# A minibinder against TsaE

The starting design is a 77-residue minibinder that lays its fourth strand alongside a strand of TsaE, a tRNA threonylcarbamoyladenosine biosynthesis protein from a Bacillota bacterium. All structures and binding outcomes here are computed, and none is measured.

Target: MEAQRMKALIVSTSSPEETMDLGRRLARWLSPGDTVNLVGDLGAGKTVFVKGMAAGLGIDPARVTSPTFALIHEYTGDVPLFHFDTYRLKHPEEWENLGYEEYLRGSGISVVEWGDLVEPYLPSEYLQVKIERDGTQENKRTVEFRPIGRRFQDVIQELGKELQHADTGYRYRYDDR

Starting design: MIDFEAMGFELIVRHENEVAVLEVFENKEKNMRMLRISAKDPSVGVSVYGPLPPSMPLEETYEILMSQLEFFRMISR

Computed backbone of the complex, before any changes:
Amino acid sequence: MEAQRMKALIVSTSSPEETMDLGRRLARWLSPGDTVNLVGDLGAGKTVFVKGMAAGLGIDPARVTSPTFALIHEYTGDVPLFHFDTYRLKHPEEWENLGYEEYLRGSGISVVEWGDLVEPYLPSEYLQVKIERDGTQENKRTVEFRPIGRRFQDVIQELGKELQHADTGYRYRYDDR
Amino acid sequence: MIDFEAMGFELIVRHENEVAVLEVFENKEKNMRMLRISAKDPSVGVSVYGPLPPSMPLEETYEILMSQLEFFRMISR
């Protein structure tokens, strides 16, 4: 009854600049408390996408780096951006035992890299962003925006309308799977 | 910034250098420690967080701050 509302928006990008621009555009439609589960292999463009999100929130993208020794990077902007790297967890229960993620998600926008590793602890509603290399072309990516929950169905509808503007030339489609 | 006091943590260590501040917060009930390193210049707006093993000697946390000195200098320019 409720399952037919889970359409994904799929966008092709041909450069890191386009992938960054998608992140910037997405961020305009996000609000404090929103969570993005960011999935993709190393080198797929996850950090480029997060730099875009940061730019969309008024954060200098040059300050955005992959987390190193730290689990969480916080950047101050129009609202806080929290960048989690769950791939660095040695024990998934560390995520559950921390207990602070509820406070973080209430105060700013969270982007969780490899959130599938901690999926039971993600909120009931979130946006999944999957970035994949597109076959043989070095700079080409497929970016899939899959809403989990009605909040993010609305976000994806607004993003899709924005991409319909003629001046960008983005190749995009919807997939109801 | 995360409000650790609202979560039942207490500040137990504070170190600083010219560009950054390291803080360690502890929740004894949960046997947990959390580390925060923040840029001193508010216009930089960068903080990093991670768990700290409860068994680690607190004296060693100064070395953690100093290991991040070049990073915080770079982003503070």
């Amino acid at each position: 009854m409720e399952a037919q509302r889970m359409k994904a928006l799929i966008v092709s990008t041909s450069s890191p600049e386009e992938t960054m621009d998608l992140g910037r555009r997405l961020a305009r439609w996000l609000s404090p408390g929103d969570t993005v589960n960011l999935v993709g292999d190393l080198g797929a463009g996850k950090t480029v996408f997060v730099k875009g999100m940061a730019a969309g929130l008024g954060i200098d993208p040059a300050r955005v780096t992959s987390p190193t020794f730290a689990l969480i990077h916080e950047y101050t902007g129009d609202v806080p951006l929290f960048h989690f790297d769950t791939y660095r967890l040695k024990h998934p229960e560390e995520w559950e035992n921390l207990g602070y993620e509820e406070y973080l998600r209430g105060s700013g926008i969270s982007v969780v890299e490899w959130g599938d590793l901690v999926e039971p602890y993600l909120p009931s509603e979130y946006l999944q962003v999957k970035i994949e290399r597109d076959g043989t072309q070095e700079n080409k990516r497929t970016v899939e925006f899959r809403p989990i929950g009605r909040r993010f169905q609305d976000v994806i509808q607004e993003l899709g309308k924005e991409l319909q503007h003629a001046d960008t030339g983005y190749r995009y489609r919807y997939d109801d799977r | 910034m995360i409000d650790f006091e609202a979560m039942g943590f207490e500040l137990i260590v504070r170190h600083e250098n010219e560009v950054a501040v390291l803080e360690v917060f502890e929740n004894k009930e949960k046997n947990m420690r959390m580390l925060r390193i923040s840029a001193k210049d508010p216009s930089v707006g960068v903080s990093v967080y991670g768990p700290l093993p409860p068994s680690m000697p607190l004296e060693e946390t100064y070395e953690i701050l100093m290991s991040q000195l070049e990073f915080f200098r770079m982003i503070s320019r």

Binder G45, S47 and Y49 pair backbone to backbone with target L71, I72, E74 and T76. Binder L35, I37, V48 and Q68 surround target F69, the loop at S43 and V44 meets target R63, and the N-terminal loop reaches target Y103 and L104. Below, residues belong to the binder unless marked as the target's.

## The paired strand and its surroundings

The first mutant combines L35V, I37M and G45N. L35 and I37 rest against target F69, while G45 pairs with target T76. Computed binding goes down. M37 keeps its contact and N45 both pairs with and leans on target T76, but V35 no longer reaches the target. Thinner cover over the aromatic ring may contribute.

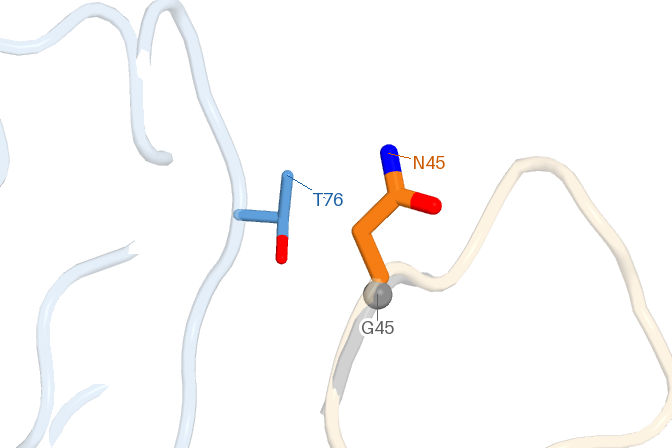
G45N beside target T76, with the old side chain in gray, the new one in orange and target residues in blue. Throughout, dashed lines are the polar contacts of just the one model drawn; the text goes by what most predictions agree on, which may be fewer bonds.

V46F, Y49I and F71S follow, again on the starting design. V46 sits against target R63 and Y75, Y49 lies on target I72 and hydrogen bonds to target E74, and F71 grazes target T65. Predicted binding is greatly reduced, and no reliable pose emerges. Phenylalanine may crowd valine's site, and isoleucine lacks tyrosine's ring and hydroxyl.

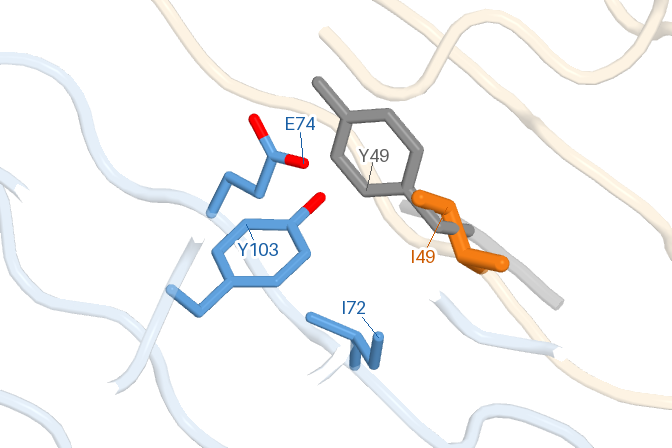
Y49I with target I72, E74 and Y103.

M34Y, Q68T and I75V alter residues that touch target Y100, F69 and, faintly, R63, respectively. Predicted affinity is much lower. The binder cannot be placed with confidence, so contacts offer no explanation.

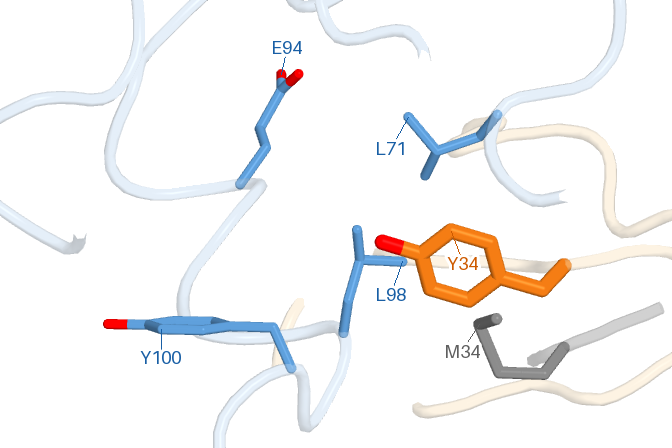
M34Y among target L71, E94, L98 and Y100.

## The loop facing target R63

S43M and V44L change neighbours whose backbones hydrogen bond to target R63, which the V44 side chain also touches. This mutant is predicted to bind far more weakly. Its pose is uncertain, though the longer side chains may fit this loop poorly.

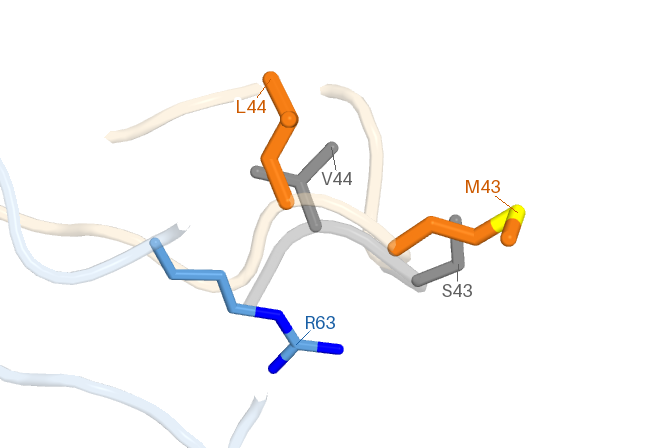
V44L and S43M near target R63.

Next come A6Y, V44F and G45V. A6 brushes target Y103, V44 contacts target R63, and G45 pairs with target T76. Computed binding drops steeply, leaving no dependable pose. Bulk at 44 or lost glycine flexibility at 45 could disturb the entry into the strand.

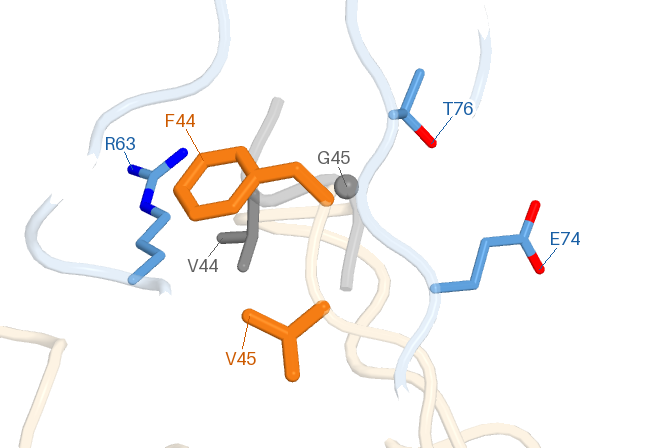
V44F and G45V, laid onto the earlier design's pose, with target R63, E74 and T76.

V44T puts a hydroxyl on the side chain touching target R63, and F71M replaces the ring that skims target T65. The pair is predicted to be harmful. T44 retains the backbone hydrogen bond but loses the packing, while M71 reaches target F69. Since threonine is about valine's size, position 44 may need nonpolar character as well as compactness. The starting design remains the running best.

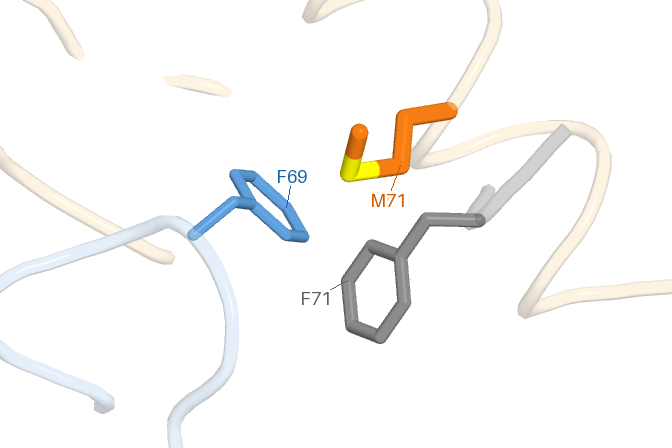
F71M and target F69, with the old binder laid onto the new pose.

## Around target F69 and L71

I12V, G50Q and M56Y involve residues with little hold on the target: G50 just reaches target L71, and the others make no lasting contact. Predicted binding is improved, and this mutant becomes the running best. Q50 lies against target F69 and A70 and hydrogen bonds to the backbone of target L71. Glutamine plausibly fills space that glycine leaves empty, although V12 and Y56, still off the interface, could act through the fold.

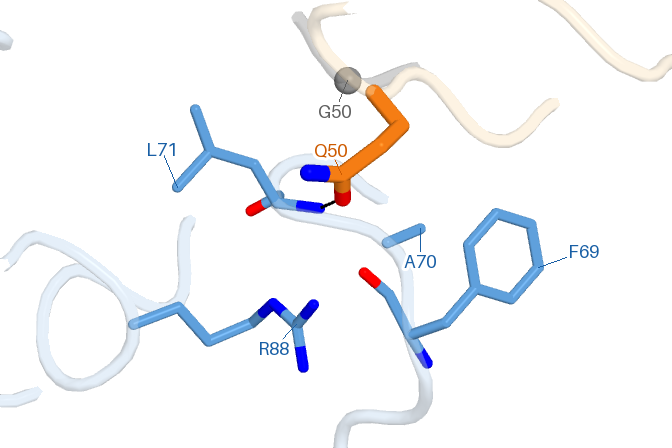
G50Q with target F69, A70, L71 and R88.

On that background come F9Y, M66E and Q68R. Only Q68 has a steady partner, target F69. Computed binding goes up, and all three substitutions carry forward. R68 stays on that ring, F71 joins it, and M7 gains target E102, while Q50 loses its ring contact and hydrogen bond. Arginine's long, cationic side chain may suit an aromatic face, but indirect effects of Y9 and E66 cannot be excluded.

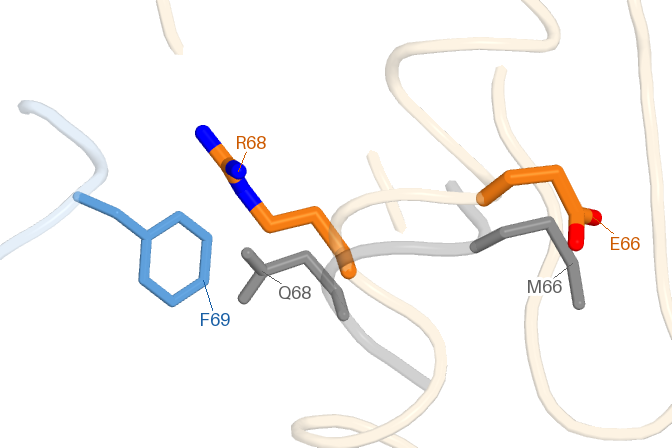
Q68R and M66E with target F69.

## The N-terminal loop and the strand pairing

F4L, M7V and R77E are tested together. F4 touches target Y103, M7 touches target E102 and Y103, and R77 lightly meets target R63. Predicted binding is essentially unchanged, so the running best stays. L4 and V7 both keep target Y103, I2 picks up target L104, and E77 has no stable partner. Smaller nonpolar side chains seem adequate on this patch.

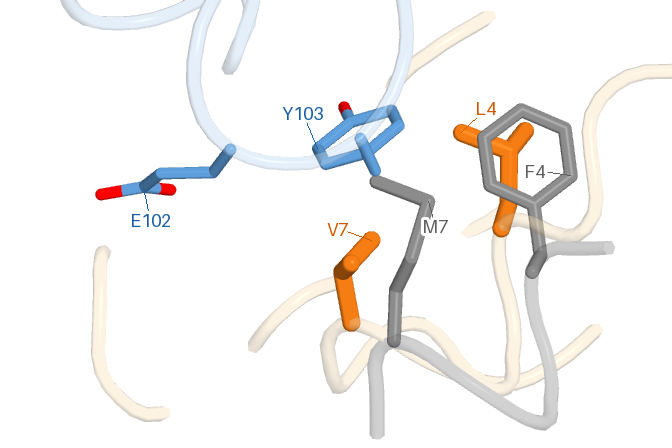
M7V and F4L beside target E102 and Y103.

In the mutant with I2T, K30R and S47Y, the old I2 rests on target F82 and Y103, K30 grazes target E102, and S47 pairs with target E74. Predicted affinity is far lower. T2 and R30 hydrogen bond to target Y103 and N97, respectively, and Y47 keeps the pairing, but the S43 hydrogen bond and V44 packing at target R63 disappear. The new polar contacts apparently fail to repay these losses and the lost hydrophobic packing at position 2.

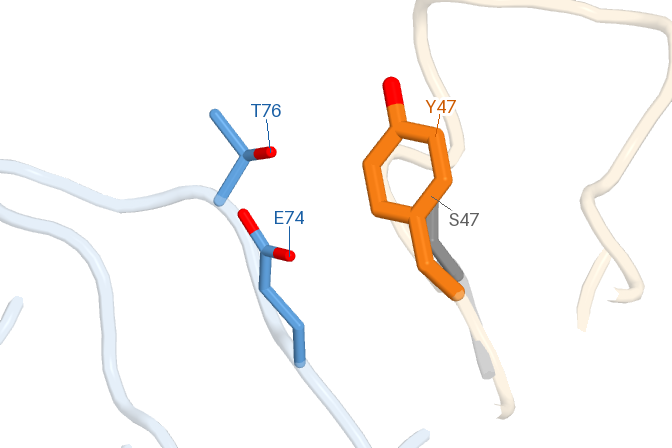
S47Y with target E74 and T76.

M7R changes the residue on target E102 and Y103, while V48F enlarges one nestled among target F69, A70 and H73. The combination is predicted to be very harmful. R7 forms a salt bridge with target E102, but F48 retains only target H73, F71 leaves target F69, and the loop loosens at target R63. The ring at 48 may be too large to seat where valine does.

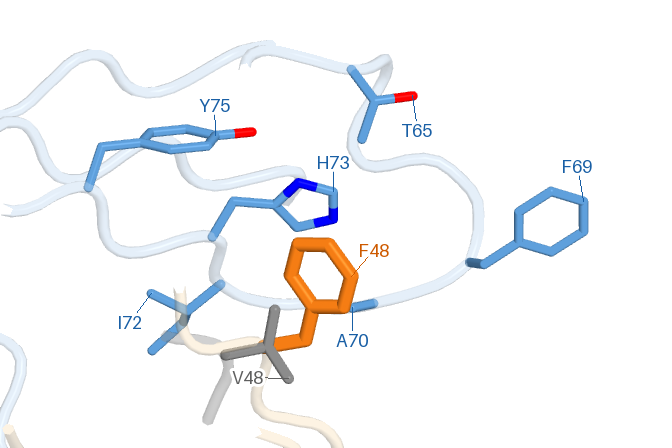
V48F among target T65, F69, A70, I72, H73 and Y75.

F4L returns with G45L and F71D, at positions that meet target Y103, T76 and F69, respectively. Computed binding falls sharply. L45 preserves the pairing, but L4 and D71 lose steady contact, and V44 and V46 give up interactions with target R63. F4L appears in a harmless combination earlier, so suspicion falls more on bulk at 45 or a carboxylate replacing the ring at 71.

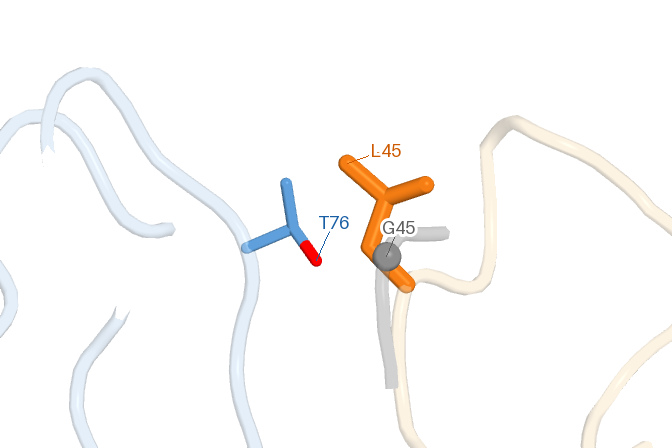
G45L next to target T76.

## The strand's ends and flanking patches

S43E and P51L bracket the strand. The S43 backbone hydrogen bonds to target R63, and P51 lies on target L71 and L98. This mutant is predicted to bind more tightly and becomes the running best. L51 now touches target E94, I2 and M7 reach target L104, and K30 hydrogen bonds to the backbone of target N97. Positions 43 and 44 lose their hydrogen bonds to target R63, and no steady salt bridge replaces them. Removing proline may let the binder settle against the target's helical side, though neither substitution is tested alone.

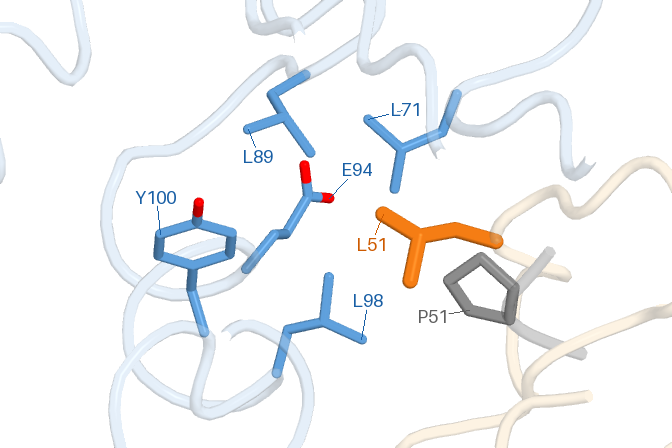
P51L with target L71, L89, E94, L98 and Y100.

I2L, R68E and I75V come next. I2 contacts target F82 and L104, R68 lies on target F69, and the I75 backbone hydrogen bonds to target R63. Predicted binding is reduced. All three positions keep their partners, while Q50 slips off target A70. The contacts explain little, though glutamate may suit the aromatic ring less well than arginine.

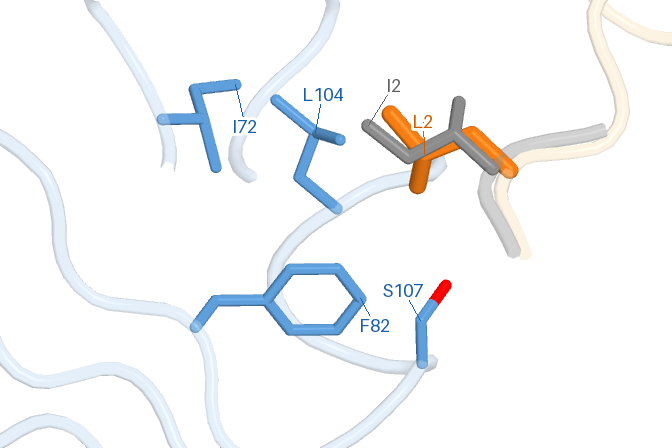
I2L among target I72, F82, L104 and S107.

M7W, Q50L and L51V replace M7 on target Y103 and L104, Q50 on target A70, and L51 on target E94. Computed binding goes down a long way. W7 shifts to target G99 and E102, and V51 makes only glancing contact. L50 touches target F69 and A70, but V48 and R68 both leave that ring, and I2 leaves target F82. The altered shapes may nudge the binder off these anchors.

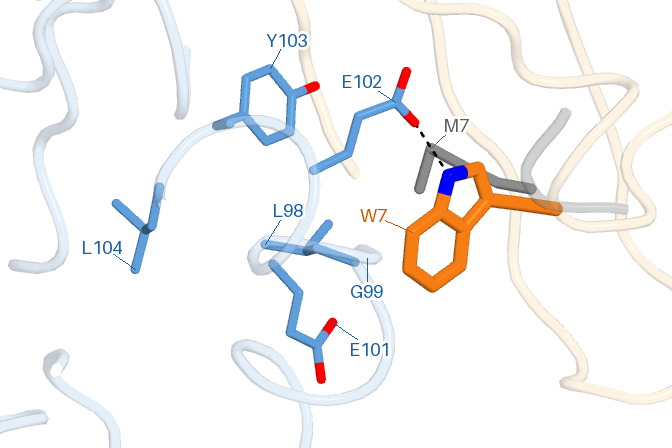
M7W with target L98, G99, E101, E102, Y103 and L104.

## The whole interface

The best design overall carries F9Y, I12V, S43E, G50Q, P51L, M56Y, M66E and Q68R. Its predicted affinity is far higher than the starting design's, and its interface is modelled with confidence.

Final design: MIDFEAMGYELVVRHENEVAVLEVFENKEKNMRMLRISAKDPEVGVSVYQLLPPSYPLEETYEILESRLEFFRMISR

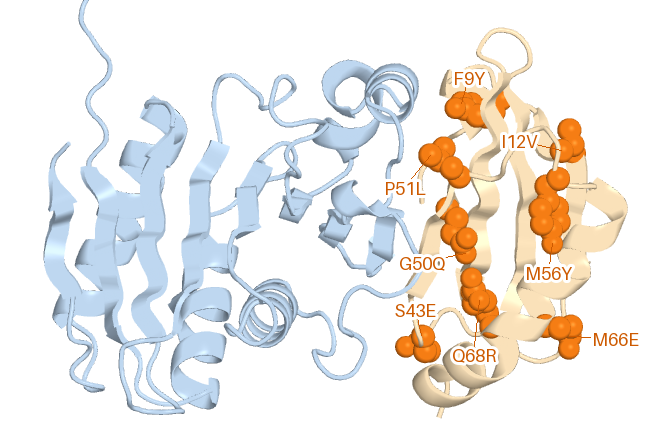
The final complex, with the target in pale blue, the binder in pale orange and side chains that differ from the start as orange spheres.

The predictions favor a binder whose positions 45, 47 and 49 pair with the target backbone from L71 to T76. Because substitutions are always grouped, individual side-chain preferences are inferences. Along this stretch they point to glycine at 45, compact valines at 44, 46 and 48, and a tyrosine at 49 that hydrogen bonds to target E74, followed by glutamine at 50 and leucine at 51.

On the flanks, the predictions favor arginine at 68 against target F69, phenylalanine retained at 71, and moderately sized nonpolar residues at 2 and 7 for target F82, Y103 and L104. They disfavor combinations that add bulk from 44 to 48, put acids at 68 or 71, make position 2 polar, or place arginine or tryptophan at 7. An extra hydrogen bond or salt bridge is not expected to rescue a design that loses its close nonpolar fit.